# Fitting a minibinder to a SnoaL-like protein

Let us begin with a leucine. It sat at the start of a helix, with charged residues on either side, in a SnoaL-like domain-containing protein from the Asgard archaea. That protein was our target, and facing it was a minibinder of 89 residues.

Target sequence: MLTTNPKLIAEVKSFFEEFVAAYPKDDLDRYLNLFSQDENLVMFGTSHKWLGWEEYKTAPAEEKERLGEITLTYDWLKINTHESVAWIASEVKVQFKVGEEWRIIPARLTGVVKKFQDKWKIVQGHISVSG

Starting binder: GRRVMVKFIVPLKKEVDREEVRKFLKKALKKNAKKFGFKLSKRGALAYLLEKDKIWVFLIFPVKNEKEREKLEKILEEIKKEFEEKFNQ

Computed backbone of the complex, before any changes:
Amino acid sequence: MLTTNPKLIAEVKSFFEEFVAAYPKDDLDRYLNLFSQDENLVMFGTSHKWLGWEEYKTAPAEEKERLGEITLTYDWLKINTHESVAWIASEVKVQFKVGEEWRIIPARLTGVVKKFQDKWKIVQGHISVSG
Amino acid sequence: GRRVMVKFIVPLKKEVDREEVRKFLKKALKKNAKKFGFKLSKRGALAYLLEKDKIWVFLIFPVKNEKEREKLEKILEEIKKEFEEKFNQ
């Protein structure tokens, strides 16, 4: 049986909790600092893609303008680690208001995070609408 | 009302402390909103993106009419002026 690394899994779980807590709130700097801020970042949203940090860095502000406060919760989270890299999968619920009505969108999330100088950063992310 | 985003981008002449910037922006927003008679809705936000050589600051708030939008723009301009005075001597 291949051994798991409980310390790395705990670190990535804590990182994911921070990502969920920071998911576009009024402190976008907190949220954006969870990302690798370089040309190799890849982000897929439900209907958008961003190739590199220069494209992505304003996307959370634009989304917040369009949707207002956005709350992210998750139903389950799977973490796999190898050395300084982890890949994750989750089913999440994205909640926001349209006018006075709350909308809840179930979604599938996958991502790749990498540890740089003892800090985890998102290097790739994908969120899609559940059918 | 519909949310409106107004923003400024300021080059930084030196490194700044993230927590100091955050506290400054929150205080400056509160002060200037009071000065111009703009109610800070809990459905709005102050947001910022601090990069190595510049800062982006966003005010994202619901506005009812053009007069409120104009107040928000004036608030943004005052915050920009105060930021530059404090961090870009």
């Amino acid at each position: 049986m291949l051994t798991t690394n409980p310390k790395l899994i705990a670190e990535v779980k804590s990182f994911f909790e921070e990502f969920v807590a920071a998911y576009p709130k009024d402190d976008l700097d907190r949220y954006l600092n969870l990302f690798s801020q370089d040309e190799n970042l890849v982000m897929f949203g439900t209907s958008h893609k961003w190739l590199g940090w220069e494209e992505y860095k304003t996307a959370p502000a634009e989304e917040k303008e369009r949707l207002g406060e956005i709350t992210l919760t998750y139903d389950w989270l799977k973490i796999n680690t190898h050395e300084s890299v982890a890949w994750i999968a989750s089913e999440v619920k994205v909640q926001f208001k349209v006018g006075e009505e709350w909308r809840i969108i179930p979604a599938r999330l996958t991502g790749v995070v990498k540890k740089f100088q003892d800090k985890w950063k998102i290097v790739q992310g994908h969120i899609s609408v559940s059918g | 009302g519909r949310r409106v985003m107004v923003k400024f981008i300021v080059p930084l002449k030196k490194e700044v402390d993230r927590e100091e910037v955050r506290k400054f922006l929150k205080k400056a927003l509160k002060k200037n909103a009071k000065k111009f008679g703009f109610k800070l809705s809990k459905r709005g936000a102050l947001a910022y993106l601090l990069e190595k050589d510049k800062i982006w600051v966003f005010l994202i708030f619901p506005v009812k009419n053009e007069k409120e939008r104009e107040k928000l723009e004036k608030i943004l301009e005052e915050i920009k002026k105060e930021f530059e005075e404090k961090f870009n001597q």

The binder laid its strands across the target's L28 and the helix running from K57 to E65. Each round mutated the best design so far, which we will call the baseline. All structures were predicted, and every verdict on binding came from scoring their interfaces rather than from experiment.

## Round 1: L46R, Y48R and I60R

We first put in three arginines, L46R, Y48R and I60R, and predicted affinity was far lower. On the binder's second strand, L46 had only grazed the target's D26 and D27, while Y48 had made a backbone hydrogen bond with its D29. On the third strand, I60 had rested against the target's K64 and E65. The variant could not be placed reliably. Acidic neighbors evidently did not guarantee a home for arginine, though no single mutation could be blamed.

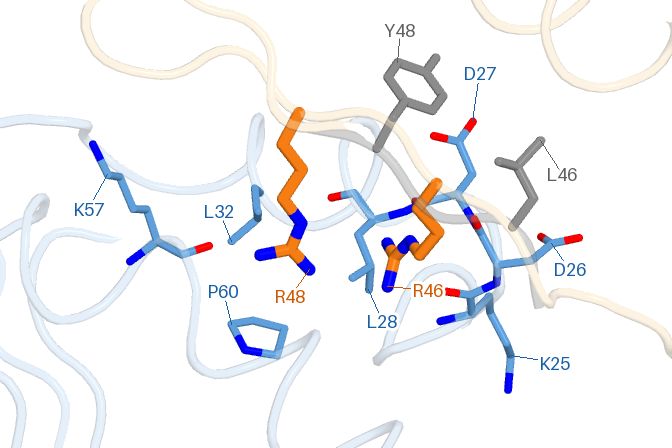
Y48R and L46R laid onto the earlier pose near target D26, D27 and L28, with old side chains gray, new ones orange and target residues blue. Dashes in these pictures mark polar contacts in a single prediction; only those that persist from model to model count as bonds in the text.

## Round 2: A47Y and L50K

With A47Y and L50K, both on the second strand, the design ranked higher and became the baseline. The small alanine had touched only the target's L28. Tyrosine kept that contact and reached its K25, D26, A61 and K64 as well, spanning loop and helix. Position 50 retained its backbone hydrogen bond to target D29.

Nearby, the binder's F58 gained contact with target L28 and its R18 with D29, while its Y48 let go of D29 and its A45 of D26. The ring's wider reach was the likeliest source of the gain, although the two mutations arrived together.

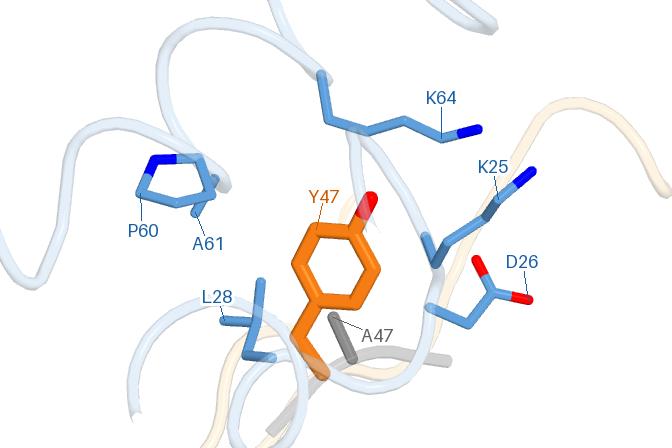
A47Y among target K25, D26, L28, P60, A61 and K64.

## Round 3: R3K and Y47Q

Next came R3K and Y47Q, and the modelled interaction got much weaker. R3, on the binder's first strand, had hydrogen-bonded to the backbone of target K64, E65 and R66. Lysine keeps the charge but lacks arginine's broad array of donors, and glutamine lacks tyrosine's flat face. Either loss might explain why no dependable pose emerged.

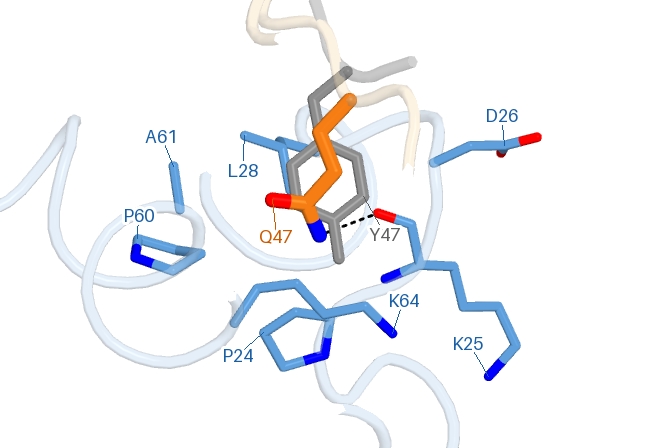
Y47Q with target P24, K25, D26, L28, A61 and K64.

## Round 4: K52E

The single mutation K52E gave a design expected to be a stronger binder, and we carried it forward. Neither residue at this binder loop position made lasting contact with the target, so the contacts did not explain the gain.

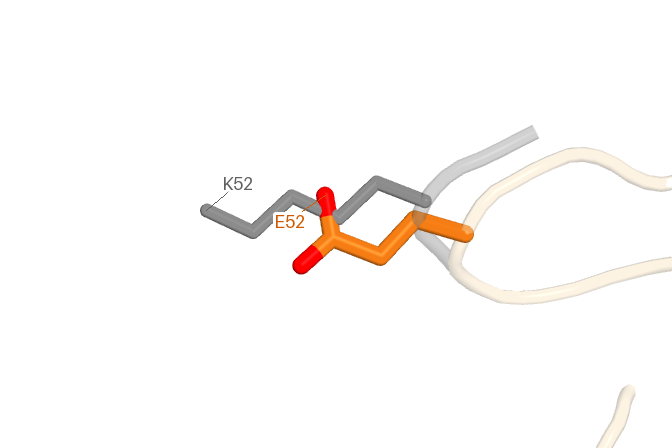
K52E, with no target residue close enough to draw.

## Round 5: F8M

F8M was inferior by the score, so phenylalanine stayed. This first-strand position had no persistent contact with the target before or after. Perhaps the ring supported the binder's own fold, but that was only a guess.

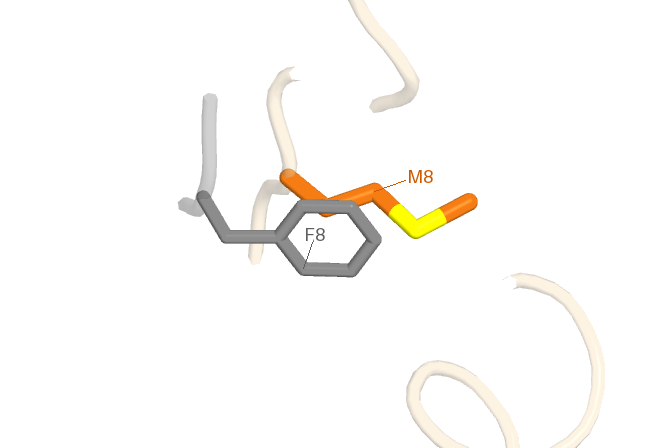
F8M, with no target residue near enough to show.

## Round 6: W56F and F58K

When W56F and F58K were made together, the design ranked far lower. On the binder's third strand, W56 had leaned on target K57 and T58, and F58 had covered L28, T58 and A61. One ring shrank, and the other gave way to a charge facing largely nonpolar surface. The lysine looked the harsher change, but without a trustworthy pose or separate tests we could not divide the blame.

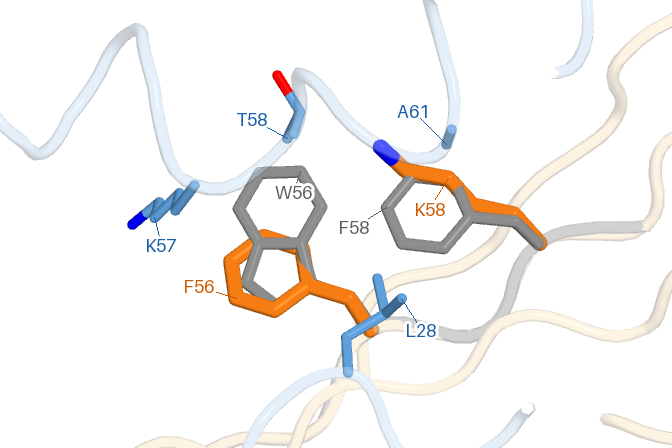
F58K and W56F laid onto the earlier pose beside target L28, K57, T58 and A61.

## Round 7: R18N, G44E and I60D

The combination of R18N, G44E and I60D was expected to be a much weaker binder. R18, on the binder's first helix, had formed salt bridges with target D27 and D29, which neutral asparagine cannot do. The loop residue G44 had just brushed target K64, and I60 had lain against A61, K64 and E65. The complex was left uncertain, plausibly because a positive charge was removed and negative ones were added against a surface already rich in acids.

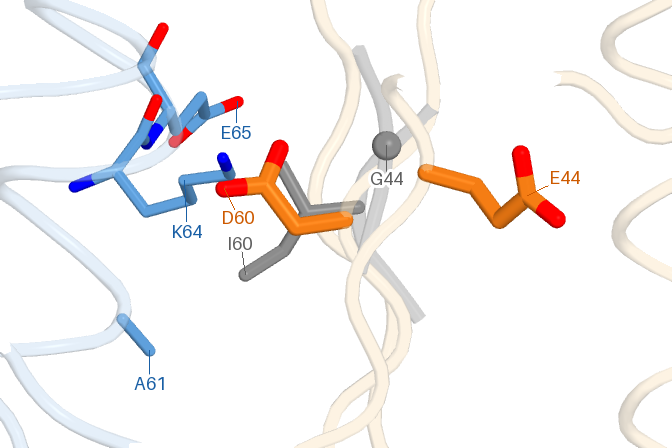
I60D and G44E laid onto the earlier pose near target A61, K64 and E65.

## Round 8: R22M, A45L and Y47W

For R22M, A45L and Y47W, predicted affinity was much lower. Here the binder shifted on the target. Methionine on the first helix gave up R22's salt bridge with target D26, and position 45 traded the target's K64 for D26 and L28. Tryptophan kept target L28 and A61, reached L32 and hydrogen-bonded to D29, but abandoned P24, K25, D26 and K64.

The binder's R3 also lost its bonds to the backbone of target E65 and R66, and its R18 lost the bridge to D27. The bulkier side chains may have found new contacts at the cost of the wider fit.

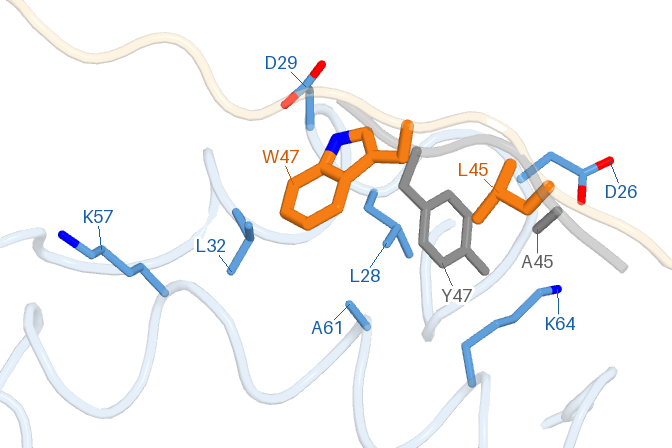
Y47W and A45L with target D26, L28, D29, L32, A61 and K64.

## Round 9: K26A and Y47K

K26A with Y47K proved far inferior by the score. The binder's K26, on its first helix, had formed a salt bridge with the target's D26, and alanine has no charge to offer. Lysine at 47 put a flexible, positive chain where the ring had met target L28, K25 and K64. No convincing pose remained, and either mutation could have contributed.

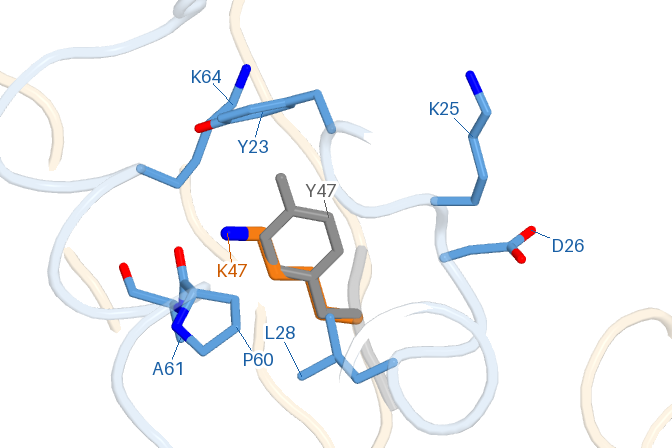
Y47K laid onto the earlier pose among target K25, D26, L28, A61 and K64.

## Round 10: E68D

After E68D, predicted affinity was essentially unchanged, and we kept the baseline. This position on the binder's second helix did not engage the target with either residue. Shortening the side chain while keeping its charge apparently mattered little.

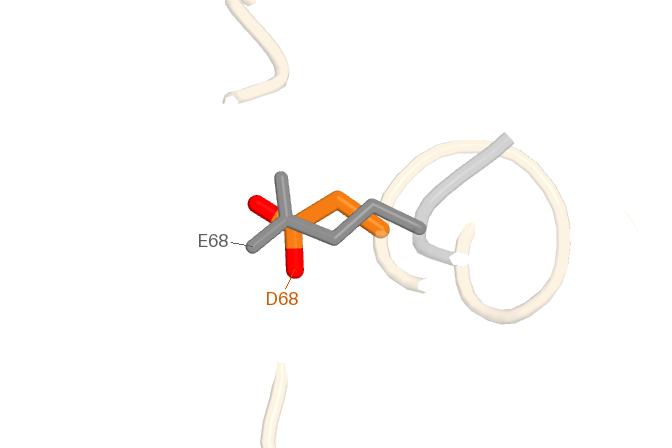
E68D, with no target residue within drawing range.

## Round 11: Y47I and E51K

Pairing Y47I with E51K made the modelled interaction far weaker. Isoleucine is hydrophobic, but probably too short to span loop and helix as tyrosine had. The binder's loop residue E51 had lain near the target's E54 and formed a salt bridge with its K57. Reversing the charge could ease the first encounter but would make the second repulsive. The prediction offered no firm pose to test either idea.

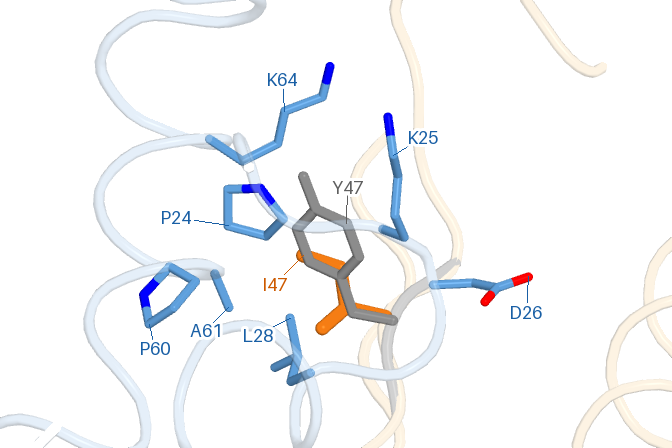
Y47I laid onto the earlier pose near target P24, K25, D26, L28, A61 and K64.

## Round 12: K50L, K54R and K67E

K50L, K54R and K67E together were superior by the score, and all three entered the baseline. Position 50 returned to leucine and lost its faint contact with target D29. On the third strand, R54 remained a positive charge near the target's K57, just as lysine had been. Position 67, on the second helix, stayed clear of the target.

Elsewhere, the binder's Y47 gained a hydrogen bond to the backbone of target P24. Its E51 no longer crowded the like-charged target E54, and gave up its side-on contact with K57 while keeping the salt bridge. These adjustments may have helped, but the mutated residues' own contacts offered little explanation.

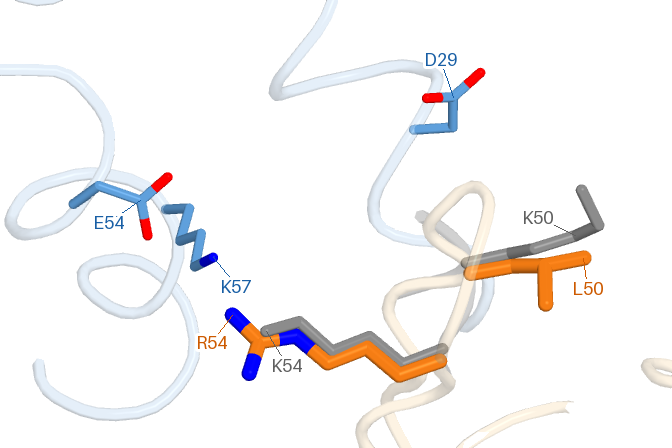
K54R and K50L with target D29, E54 and K57.

## Round 13: Y47K and F58V

The variant carrying Y47K and F58V ranked much lower. The binder's Y47 and F58 had both touched target L28 and A61. Lysine and the small valine removed both rings, presumably leaving that patch poorly covered, and the binder found no well-defined position.

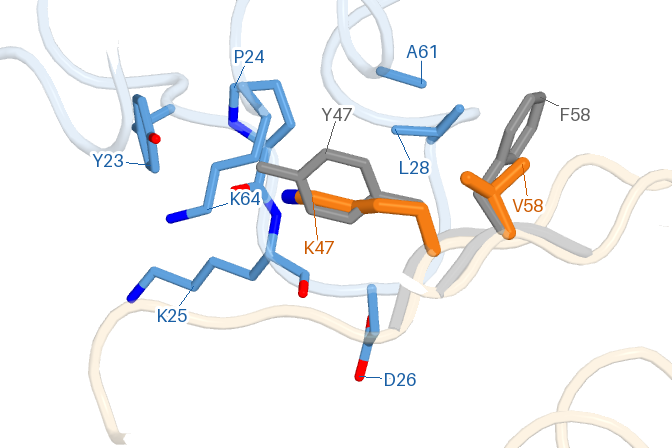
Y47K and F58V laid onto the earlier pose around target P24, D26, L28, A61 and K64.

## Round 14: R3K and E51K

With R3K and E51K, we had a design expected to be a far weaker binder, its pose unresolved. The binder's R3 had gripped the backbone at the end of the target's helix and lain against E65 and G68, while its E51 had paired with target K57. Both mutations had appeared in earlier setbacks, but neither was tested alone, so each remained only a suspect.

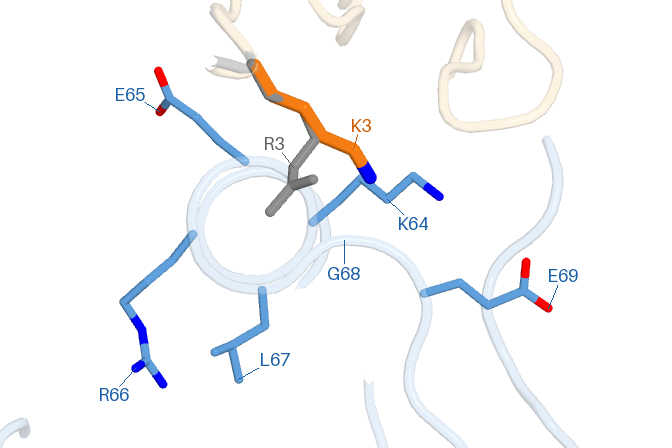
R3K laid onto the earlier pose beside target K64, E65, R66, L67 and G68.

## Round 15: I60Q

I60Q on its own made predicted affinity far lower. The binder's isoleucine had nestled against target A61, K64 and E65, and with glutamine the pose became unreliable. Notice that lysine and glutamate have nonpolar stems beneath their charged tips. A branched hydrophobic residue probably suited those stems, which would also fit the earlier results with arginine and aspartate here.

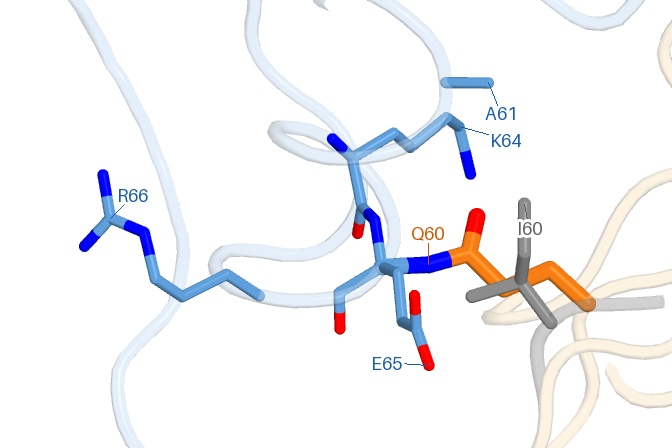
I60Q next to target A61, K64, E65 and R66.

## Round 16: R18A, L46F and R54A

Under R18A, L46F and R54A, the modelled interaction became much weaker. The binder's R18 had made a salt bridge with target D27 and touched D29, its L46 had skimmed K25 and D26, and its R54 had sat near the like-charged K57. Any relief from removing that repulsion was not enough. The lost bridge was a plausible cause, as was the added bulk at 46, but no secure pose showed which.

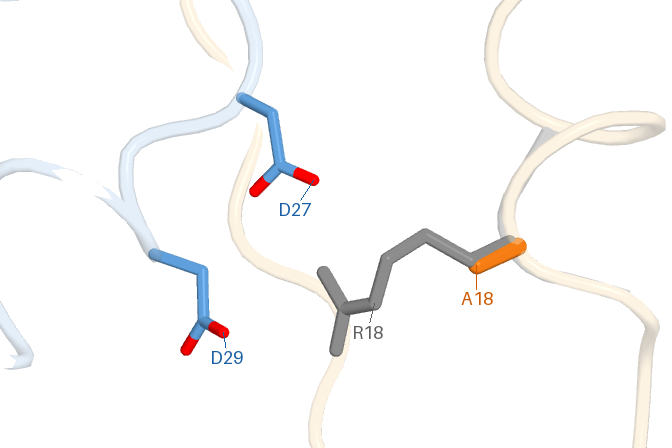
R18A laid onto the earlier pose near target D27 and D29.

## Round 17: F58L

The lone mutation F58L ranked far lower. The binder's phenylalanine had covered target L28, T58 and A61, and leucine yielded no credible pose. Hydrophobicity alone seemed insufficient: the ring's size and shape probably mattered, in keeping with the lysine and valine variants.

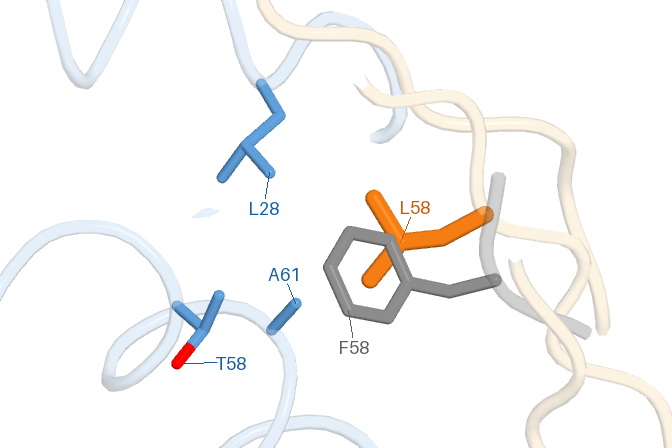
F58L facing target L28, T58 and A61.

## What this target wanted

The best design came from round 12. It differed from the start by A47Y, K52E, K54R and K67E, ranked far higher, and had a confidently predicted interface.

Final binder: GRRVMVKFIVPLKKEVDREEVRKFLKKALKKNAKKFGFKLSKRGALYYLLEEDRIWVFLIFPVKNEEEREKLEKILEEIKKEFEEKFNQ

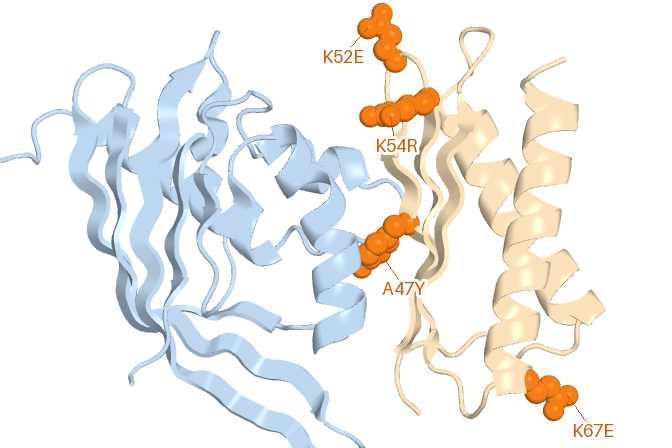
The final complex, with the target pale blue, the binder pale orange and side chains that differ from the start as orange spheres.

So we return to our leucine. The predictions favored covering the target's L28 and A61 with aromatic rings: phenylalanine at binder position 58, and tyrosine at 47, whose hydroxyl could also reach the target's loop backbone. Beside them they favored isoleucine at 60, against the stems of target K64 and E65. Single mutations supported the choices at 58 and 60, while the case for 47 rested on combined ones. The binder's M5, L49 and W56 extended the contact along the target's helix, and its Y48 made backbone bonds with D26 and L28.

Around this center, with less certainty, the predictions favored keeping the binder's R18, R22 and K26 opposite the target's D26 and D27, its E51 opposite K57, and its R3 at the end of the target's helix. They argued against smaller or charged replacements for the central rings, polar residues at 60, and combinations that gave up those salt bridges and backbone bonds.